Designing a nanobody against a bacterial DUF3870 protein

The target is a bacterial DUF3870 domain-containing protein, or possibly one domain of it.

Target sequence: MATKRKNPLGGGKMKPAKDVIYVVGHARLPSETTAKQVYEILSLGLALDRETKRILEVSCTTLPPYGNEFIRELLLGKKIDEDFKTIGEEIRSHYICRTRNALLAALEDLLKRLREHEKRT

Starting nanobody, numbered sequentially rather than by an antibody scheme: QVQLQESGGGLVQAGGSLRLSCAASGNISSSNTMGWYRQAPGKEREFVAAITSFGKTFYADSVKGRFTISRDNAKNTVYLQMNSLKPEDTAVYYCASFRVMYWGQGTQVTVSS

In silico complex, binder last:
């Protein structure tokens, strides 16, 4: 029962629903210094529709300030599994940044984690 | 804190149209994808449509060409225009904010044959 509870406090109070999942992929960035800094890991998070795997929200660490909005523009609405190759091609073609390969690797890691989760269910 | 309030549901004959509205309070417009899910009796909730803060839209295959999602960021409101309605569209329609992953209370849409 993923429906709302009754709440008279000014309309609908939303509750998290199991129809949407959040999956995170990780990748290391090349370091110009020693590998002592743990935050040299890029993390890409996606909110997905569980049934269709459609990307509903995107968050990514370690991108330049404009990069998060640009990457969201490329990814939102696509299906992470069906459109995986297209997503990769668009990133390679349109995102010219030293974080590009880490972002692509994080996408691969994310899909792997999603598929591992699906095997258990 | 986001609160979502749906309106515009009702009873309509097949082939007819309805427009759903979702008024959001709080900060939802600047970086938040909003959308609609629906739940028919005896079925799991399913995705219908979504719109990004910058206006990109996407739809479930079952509603493409018949439903149009839009938003008015000045009013913090998302709309779902539903045309060419079918009995299969009968459901409770829930507005959603995907940045905070919450649902509204739902509004009933009933399409009679």
């Amino acid at each position: 029962m993923a429906t709302k509870r009754k709440n008279p406090l000014g309309g609908g109070k939303m509750k998290p629903a199991k129809d949407v999942i959040y999956v995170v992929g990780h990748a290391r960035l090349p370091s110009e210094t020693t590998a002592k800094q743990v935050y040299e890991i890029l993390s890409l998070g996606l909110a997905l529709d569980r049934e269709t795997k459609r990307i509903l929200e995107v968050s990514c660490t370690t991108l330049p300030p404009y990069g998060n909005e640009f990457i969201r523009e490329l990814l939102l609405g696509k299906k992470i599994d069906e459109d995986f190759k297209t997503i990769g091609e668009e990133i390679r073609s349109h995102y010219i940044c030293r974080t590009r390969n880490a972002l692509l690797a994080a996408l691969e890691d994310l899909l792997k984690r999603l598929r591992e989760h699906e095997k258990r269910t | 804190q986001v609160q979502l309030q749906e309106s515009g549901g009702g009873l309509v004959q097949a082939g007819g149209s309805l427009r759903l509205s979702c008024a959001a309070s709080g900060n939802i417009s600047s970086s938040n994808t909003m959308g609609w899910y629906r739940q028919a009796p005896g079925k799991e909730r399913e995705f219908v449509a979504a719109i990004t803060s910058f206006g990109k839209t996407f739809y479930a295959d079952s509603v493409k060409g018949r439903f149009t999602i839009s938003r008015d960021n000045a009013k913090n409101t998302v709309y779902l225009q539903m045309n060419s309605l079918k009995p299969e569209d009968t459901a409770v329609y829930y507005c959603a904010s995907f940045r905070v992953m919450y649902w509204g209370q739902g509004t009933q849409v009933t399409v009679s044959s």

All structures and binding effects described here come from computation, not from measurement.

The first variant carries T33S in the binder's CDR1, and it is predicted to be deleterious. Threonine hydrogen-bonds to target E57 and the backbone of target L56, and also rests against E57. Serine trades these contacts for a hydrogen bond to target R72. Both side chains have a hydroxyl, so threonine's methyl group may be what holds it in position against the target strand. The starting design remains the current lead.

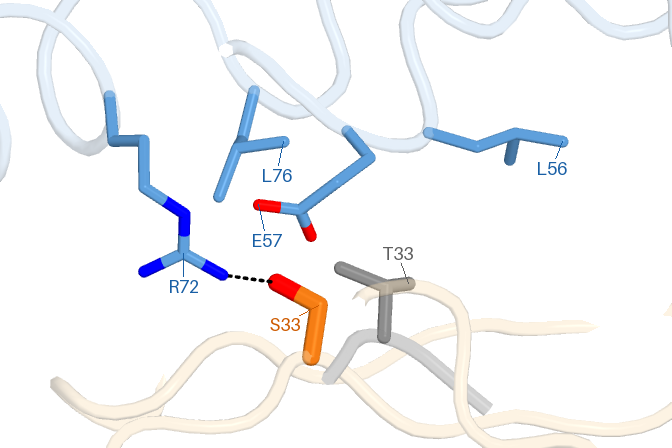
T33S is shown with the old side chain in gray, the new one in orange, and target L56, E57, R72 and L76 in blue. Dashes in these pictures mark polar contacts in a single prediction; the text goes by what most predictions agree on, which may be fewer bonds.

Pairing F58W in CDR2 with S97F in CDR3 is predicted to be damaging. In the current lead, binder F58 lies against target R54, L56 and G77, while binder S97 has no consistent partner. The variant cannot be placed reliably on the target. Added bulk is a plausible cause, but either mutation could be responsible.

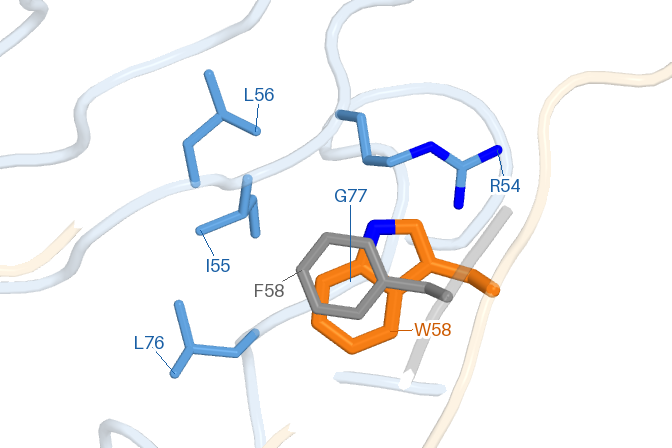
F58W is shown with target R54, I55, L56, L76 and G77.

T52S, in CDR2, is predicted to be beneficial. Threonine leans on target L76, whereas serine hydrogen-bonds to E73 in a target helix. Binder K56 picks up the L76 contact and binder Y37 meets target L56, although binder T33 loses its packing against target E57. The smaller side chain may let the surrounding residues settle more snugly. This variant becomes the current lead.

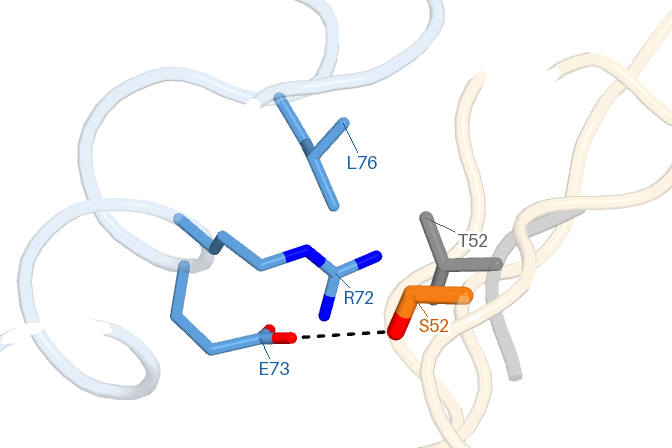
T52S is shown with target R72, E73 and L76.

The CDR2 mutation F58H is predicted to be strongly deleterious. Phenylalanine covers a patch formed by target R54, L56, L76 and G77, and with histidine no dependable binding arrangement emerges. A smaller, more polar ring is probably a poor match for the leucines there.

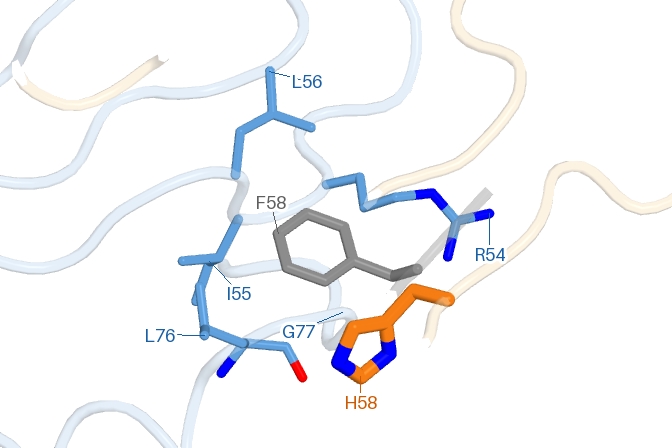
F58H is shown with target R54, I55, L56, L76 and G77.

In CDR1, T33K is predicted to be severely damaging. The current lead's threonine nestles against target L56 and hydrogen-bonds to its backbone, as well as to target E57 and R72. The variant's placement is too uncertain to read contacts from, but a long, positive side chain seems unlikely to fit this close to the strand and to R72.

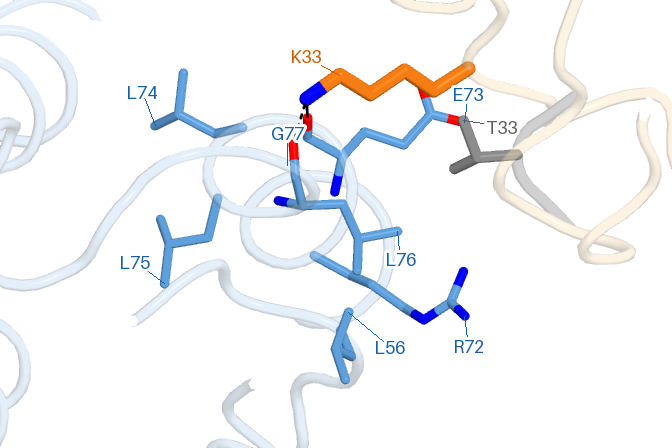
T33K is shown with target L56 and the stretch from R72 to G77.

A variant with S52W in CDR2 is predicted to be highly deleterious. Tryptophan gives up serine's hydrogen bond to target E73 and presses against target R72 and L76. CDR3 gains contacts with target Y22, but binder T33, Y37 and F54 lose theirs with target R72, L56 and E73, respectively. The large ring appears to make its own contacts at the expense of others.

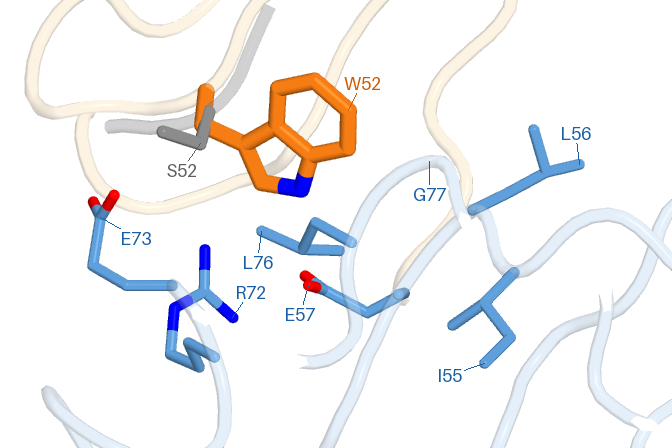
S52W is shown with target residues including L56, R72, E73 and L76.

V100D, in CDR3, is predicted to be advantageous. Neither valine nor aspartate touches the target consistently, and the only change elsewhere is that binder M101 comes away from target V20. The contacts do not explain the gain. D100 joins S52 in the current lead.

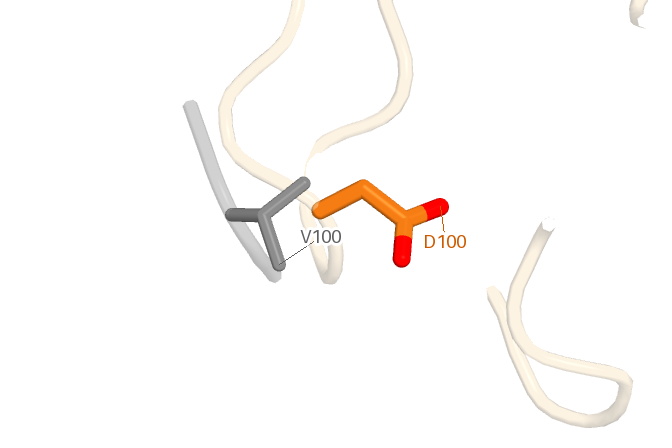
V100D is shown with no target residue close enough to draw.

Further along CDR3, Y102T is predicted to be neutral. Tyrosine rests on G12 in a target loop, while threonine only grazes target K13. Binder M101 regains its contact with target V20, which may offset the loss of the ring. The current lead keeps Y102.

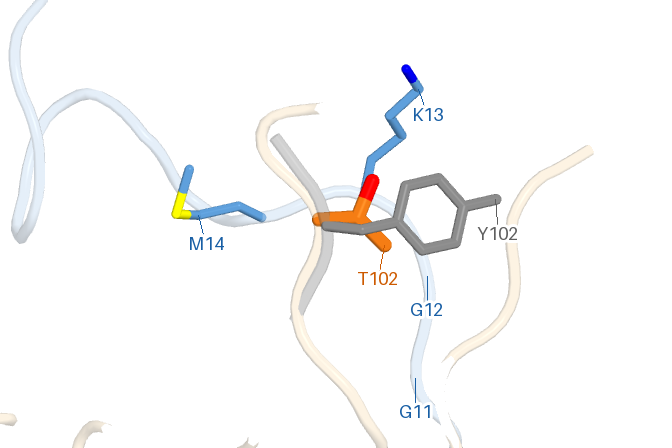
Y102T is shown with target G11, G12, K13 and M14.

The CDR1 mutation S31K is predicted to be tolerated, with no real gain. Serine hydrogen-bonds to target R72, and lysine does so through its backbone. A backbone bond needs no particular side chain, which may be why so different a residue changes so little. The mutation is not carried forward.

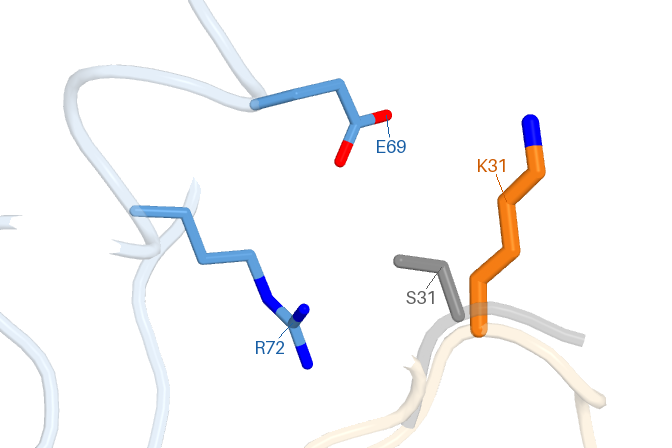
S31K is shown with target E69 and R72.

T33F, also in CDR1, is predicted to be strongly damaging. The ring lies against target L56, L76 and G77, but threonine's hydrogen bonds to L56 and E57 disappear and the nanobody shifts. Binder R99 gains a salt bridge to target E69, while binder Y37 and F47 both leave target L56. New hydrophobic contact apparently cannot replace the polar anchor on the strand.

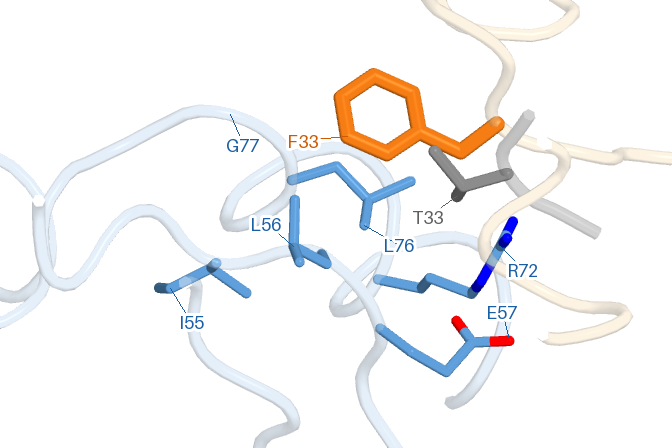
T33F is shown with target I55, L56, E57, R72, L76 and G77.

In CDR2, S52L is predicted to be severely deleterious. Leucine has no hydroxyl to continue serine's hydrogen bond to target E73, and the variant finds no convincing position on the target. Taken with the threonine and tryptophan results, this suggests that the site has little room and suits a small polar residue.

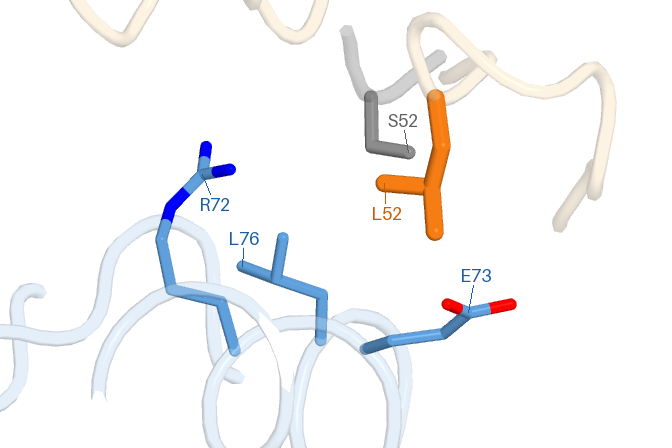
S52L is shown with target R72, E73 and L76.

The variant carrying M101L in CDR3 is predicted to be neutral. Methionine only brushes target K13 and M14, and leucine forms a main-chain hydrogen bond with the backbone of M14. That bond brings no evident advantage, so the current lead stands.

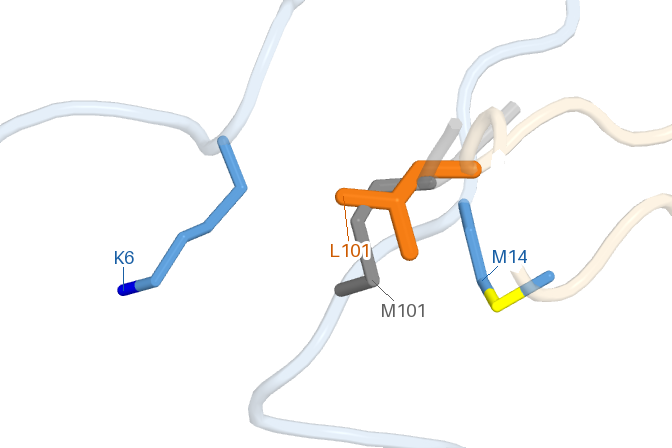
M101L is shown with target K6 and M14.

At the same position, M101I is predicted to be tolerated without benefit. Isoleucine exchanges the light contacts with target K13 and M14 for packing against target Y22, and binder Y37 gains contact with target D19. Methionine, leucine and isoleucine seem largely interchangeable here, and methionine stays.

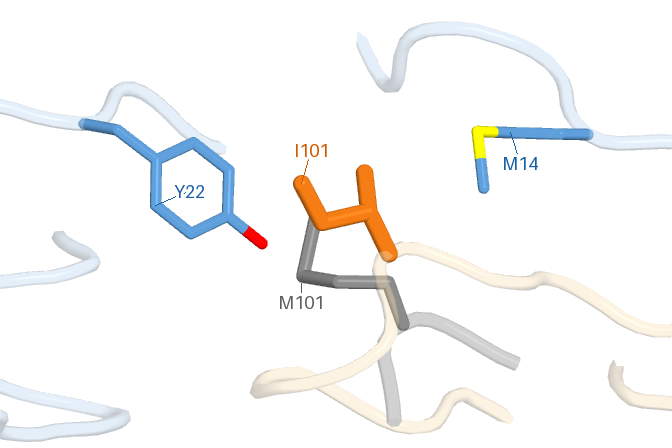
M101I is shown with target M14 and Y22.

Together, S31E in CDR1 and S53N in CDR2 are predicted to be beneficial. Binder position 31 loses its hydrogen bond to target R72, with glutamate only skimming target E57, E69 and R72. Meanwhile, binder position 53 goes from a glancing contact with R72 to a hydrogen bond. Asparagine's longer reach may help, as may a negative charge near the arginine, but the effects cannot be separated. Both mutations enter the current lead.

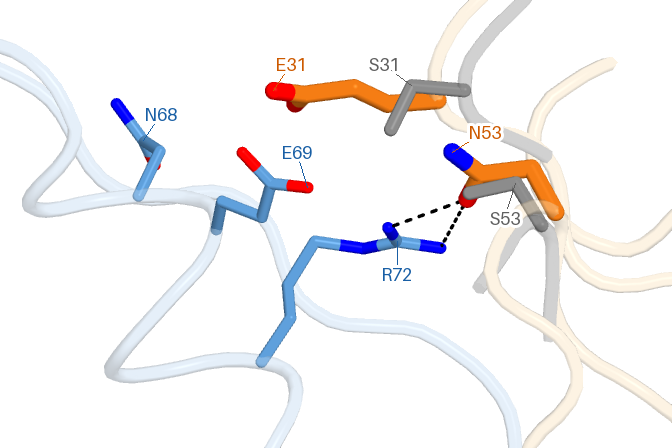
S31E and S53N are shown with target N68, E69 and R72.

Combining T33Y in CDR1 with S97R in CDR3 is predicted to be highly damaging. Binder T33 hydrogen-bonds to target L56, E57 and R72, whereas binder S97 scarcely reaches target M14. The variant yields no trustworthy structure of the complex. Trouble from tyrosine would fit the other large replacements at position 33, though arginine may contribute too.

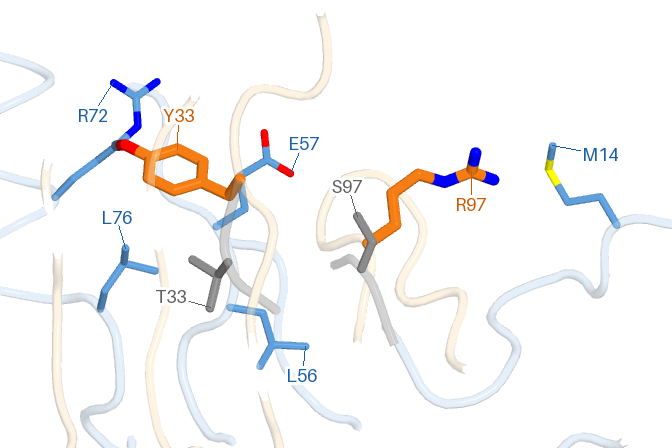
T33Y and S97R are shown with target M14, L56, E57, R72 and L76.

A variant with N32K in CDR1 and F58L in CDR2 is predicted to be strongly deleterious. Binder position 32 makes only marginal contact before and after. Leucine at 58 keeps target L76 and G77 but no longer reaches target R54 and L56. The nanobody shifts, and binder T33, N53 and F54 all lose contacts with target R72. Leucine may be too small to span phenylalanine's patch, although the new lysine could also be at fault.

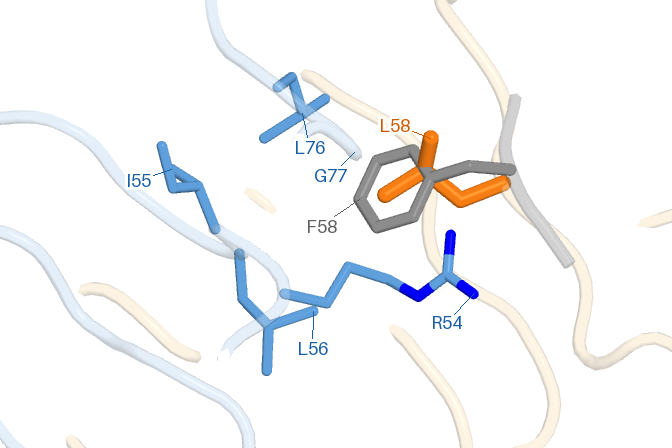
F58L is shown with target R54, I55, L56, L76 and G77.

F54L, in CDR2, is predicted to be neutral. Phenylalanine lies across target R72, E73 and L76, while leucine keeps only E73. Binder S52 recovers a hydrogen bond to E73 that the current lead lacks, perhaps making up for the lost surface. F54 is retained.

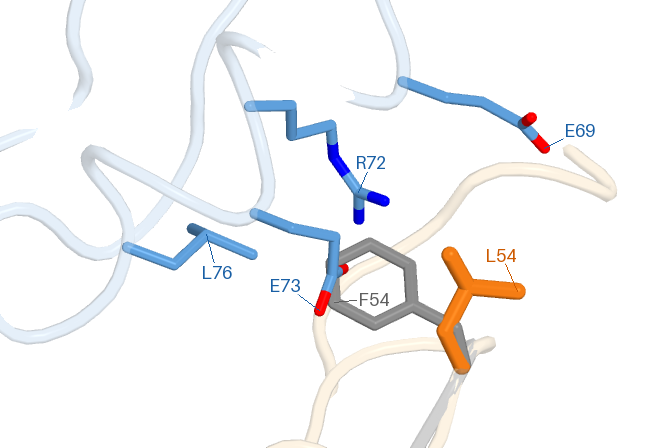
F54L is shown with target E69, R72, E73 and L76.

The charge reversal K56E in CDR2 is predicted to be damaging. Lysine sits near the like charge of target K78, but it also hydrogen-bonds to the backbones of target E73 and L76 and lies along L76. Glutamate keeps only a faint contact with E73, and binder F54 and F58 lose target R72 and R54, respectively. A carboxylate cannot donate hydrogen bonds to backbone carbonyls, and that loss probably outweighs any relief from repulsion. The current lead keeps K56.

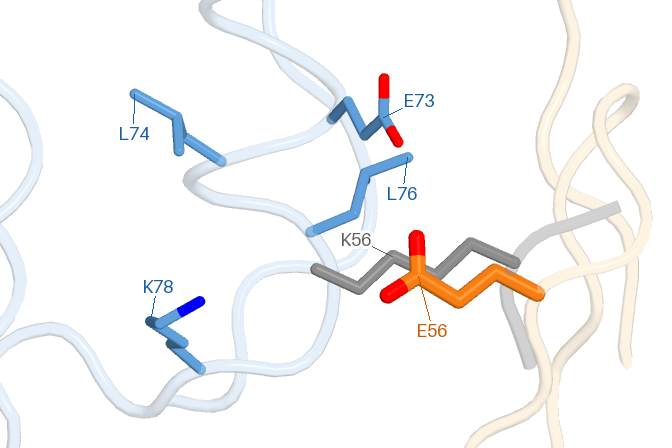
K56E is shown with target E73, L74, L76 and K78.

The best design overall carries S31E, T52S, S53N and V100D, and it is predicted to bind far better than the starting nanobody, with a confidently modelled interface.

Final sequence: QVQLQESGGGLVQAGGSLRLSCAASGNISSENTMGWYRQAPGKEREFVAAISNFGKTFYADSVKGRFTISRDNAKNTVYLQMNSLKPEDTAVYYCASFRDMYWGQGTQVTVSS

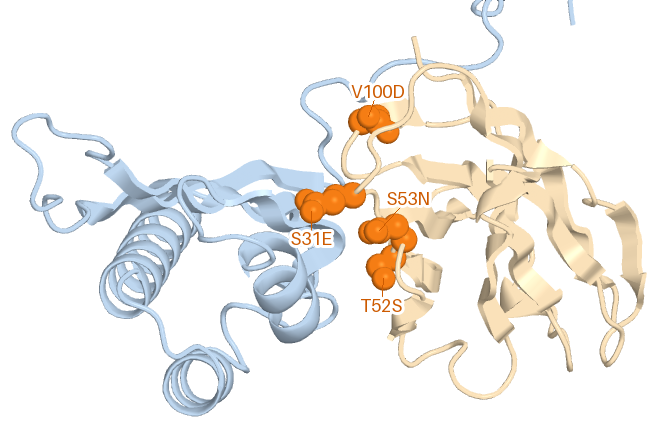
The final complex is shown with the target in pale blue, the binder in pale orange, and the side chains changed by S31E, T52S, S53N and V100D as orange spheres.

The predictions favor a binder that holds the target strand at R54 to E57 together with the neighboring stretch from R72 to G77. Binder position 33 wants threonine, whose short, branched side chain hydrogen-bonds to the strand. Position 58 wants phenylalanine to bridge target L56 and L76, and position 56 prefers lysine, a donor to the target backbone, over glutamate. Position 52 does best with a small serine. Binder E31 and N53 are favored as a pair near target R72, and D100 is favored for reasons the contacts leave open. The binder's framework residues Y37, F47 and W103 extend the interface across target M14, V20 and L56, though no variant tests them.

There is more freedom at binder positions 31, 54, 101 and 102, where the single replacements tried are predicted to change little. The predictions argue against bulk at 33 or 52, trimming 33 to serine, histidine at 58 and a negative charge at 56. On this surface, a larger side chain that adds contacts of its own is expected to be a poor trade if it displaces the hydrogen bonds and packing already in place.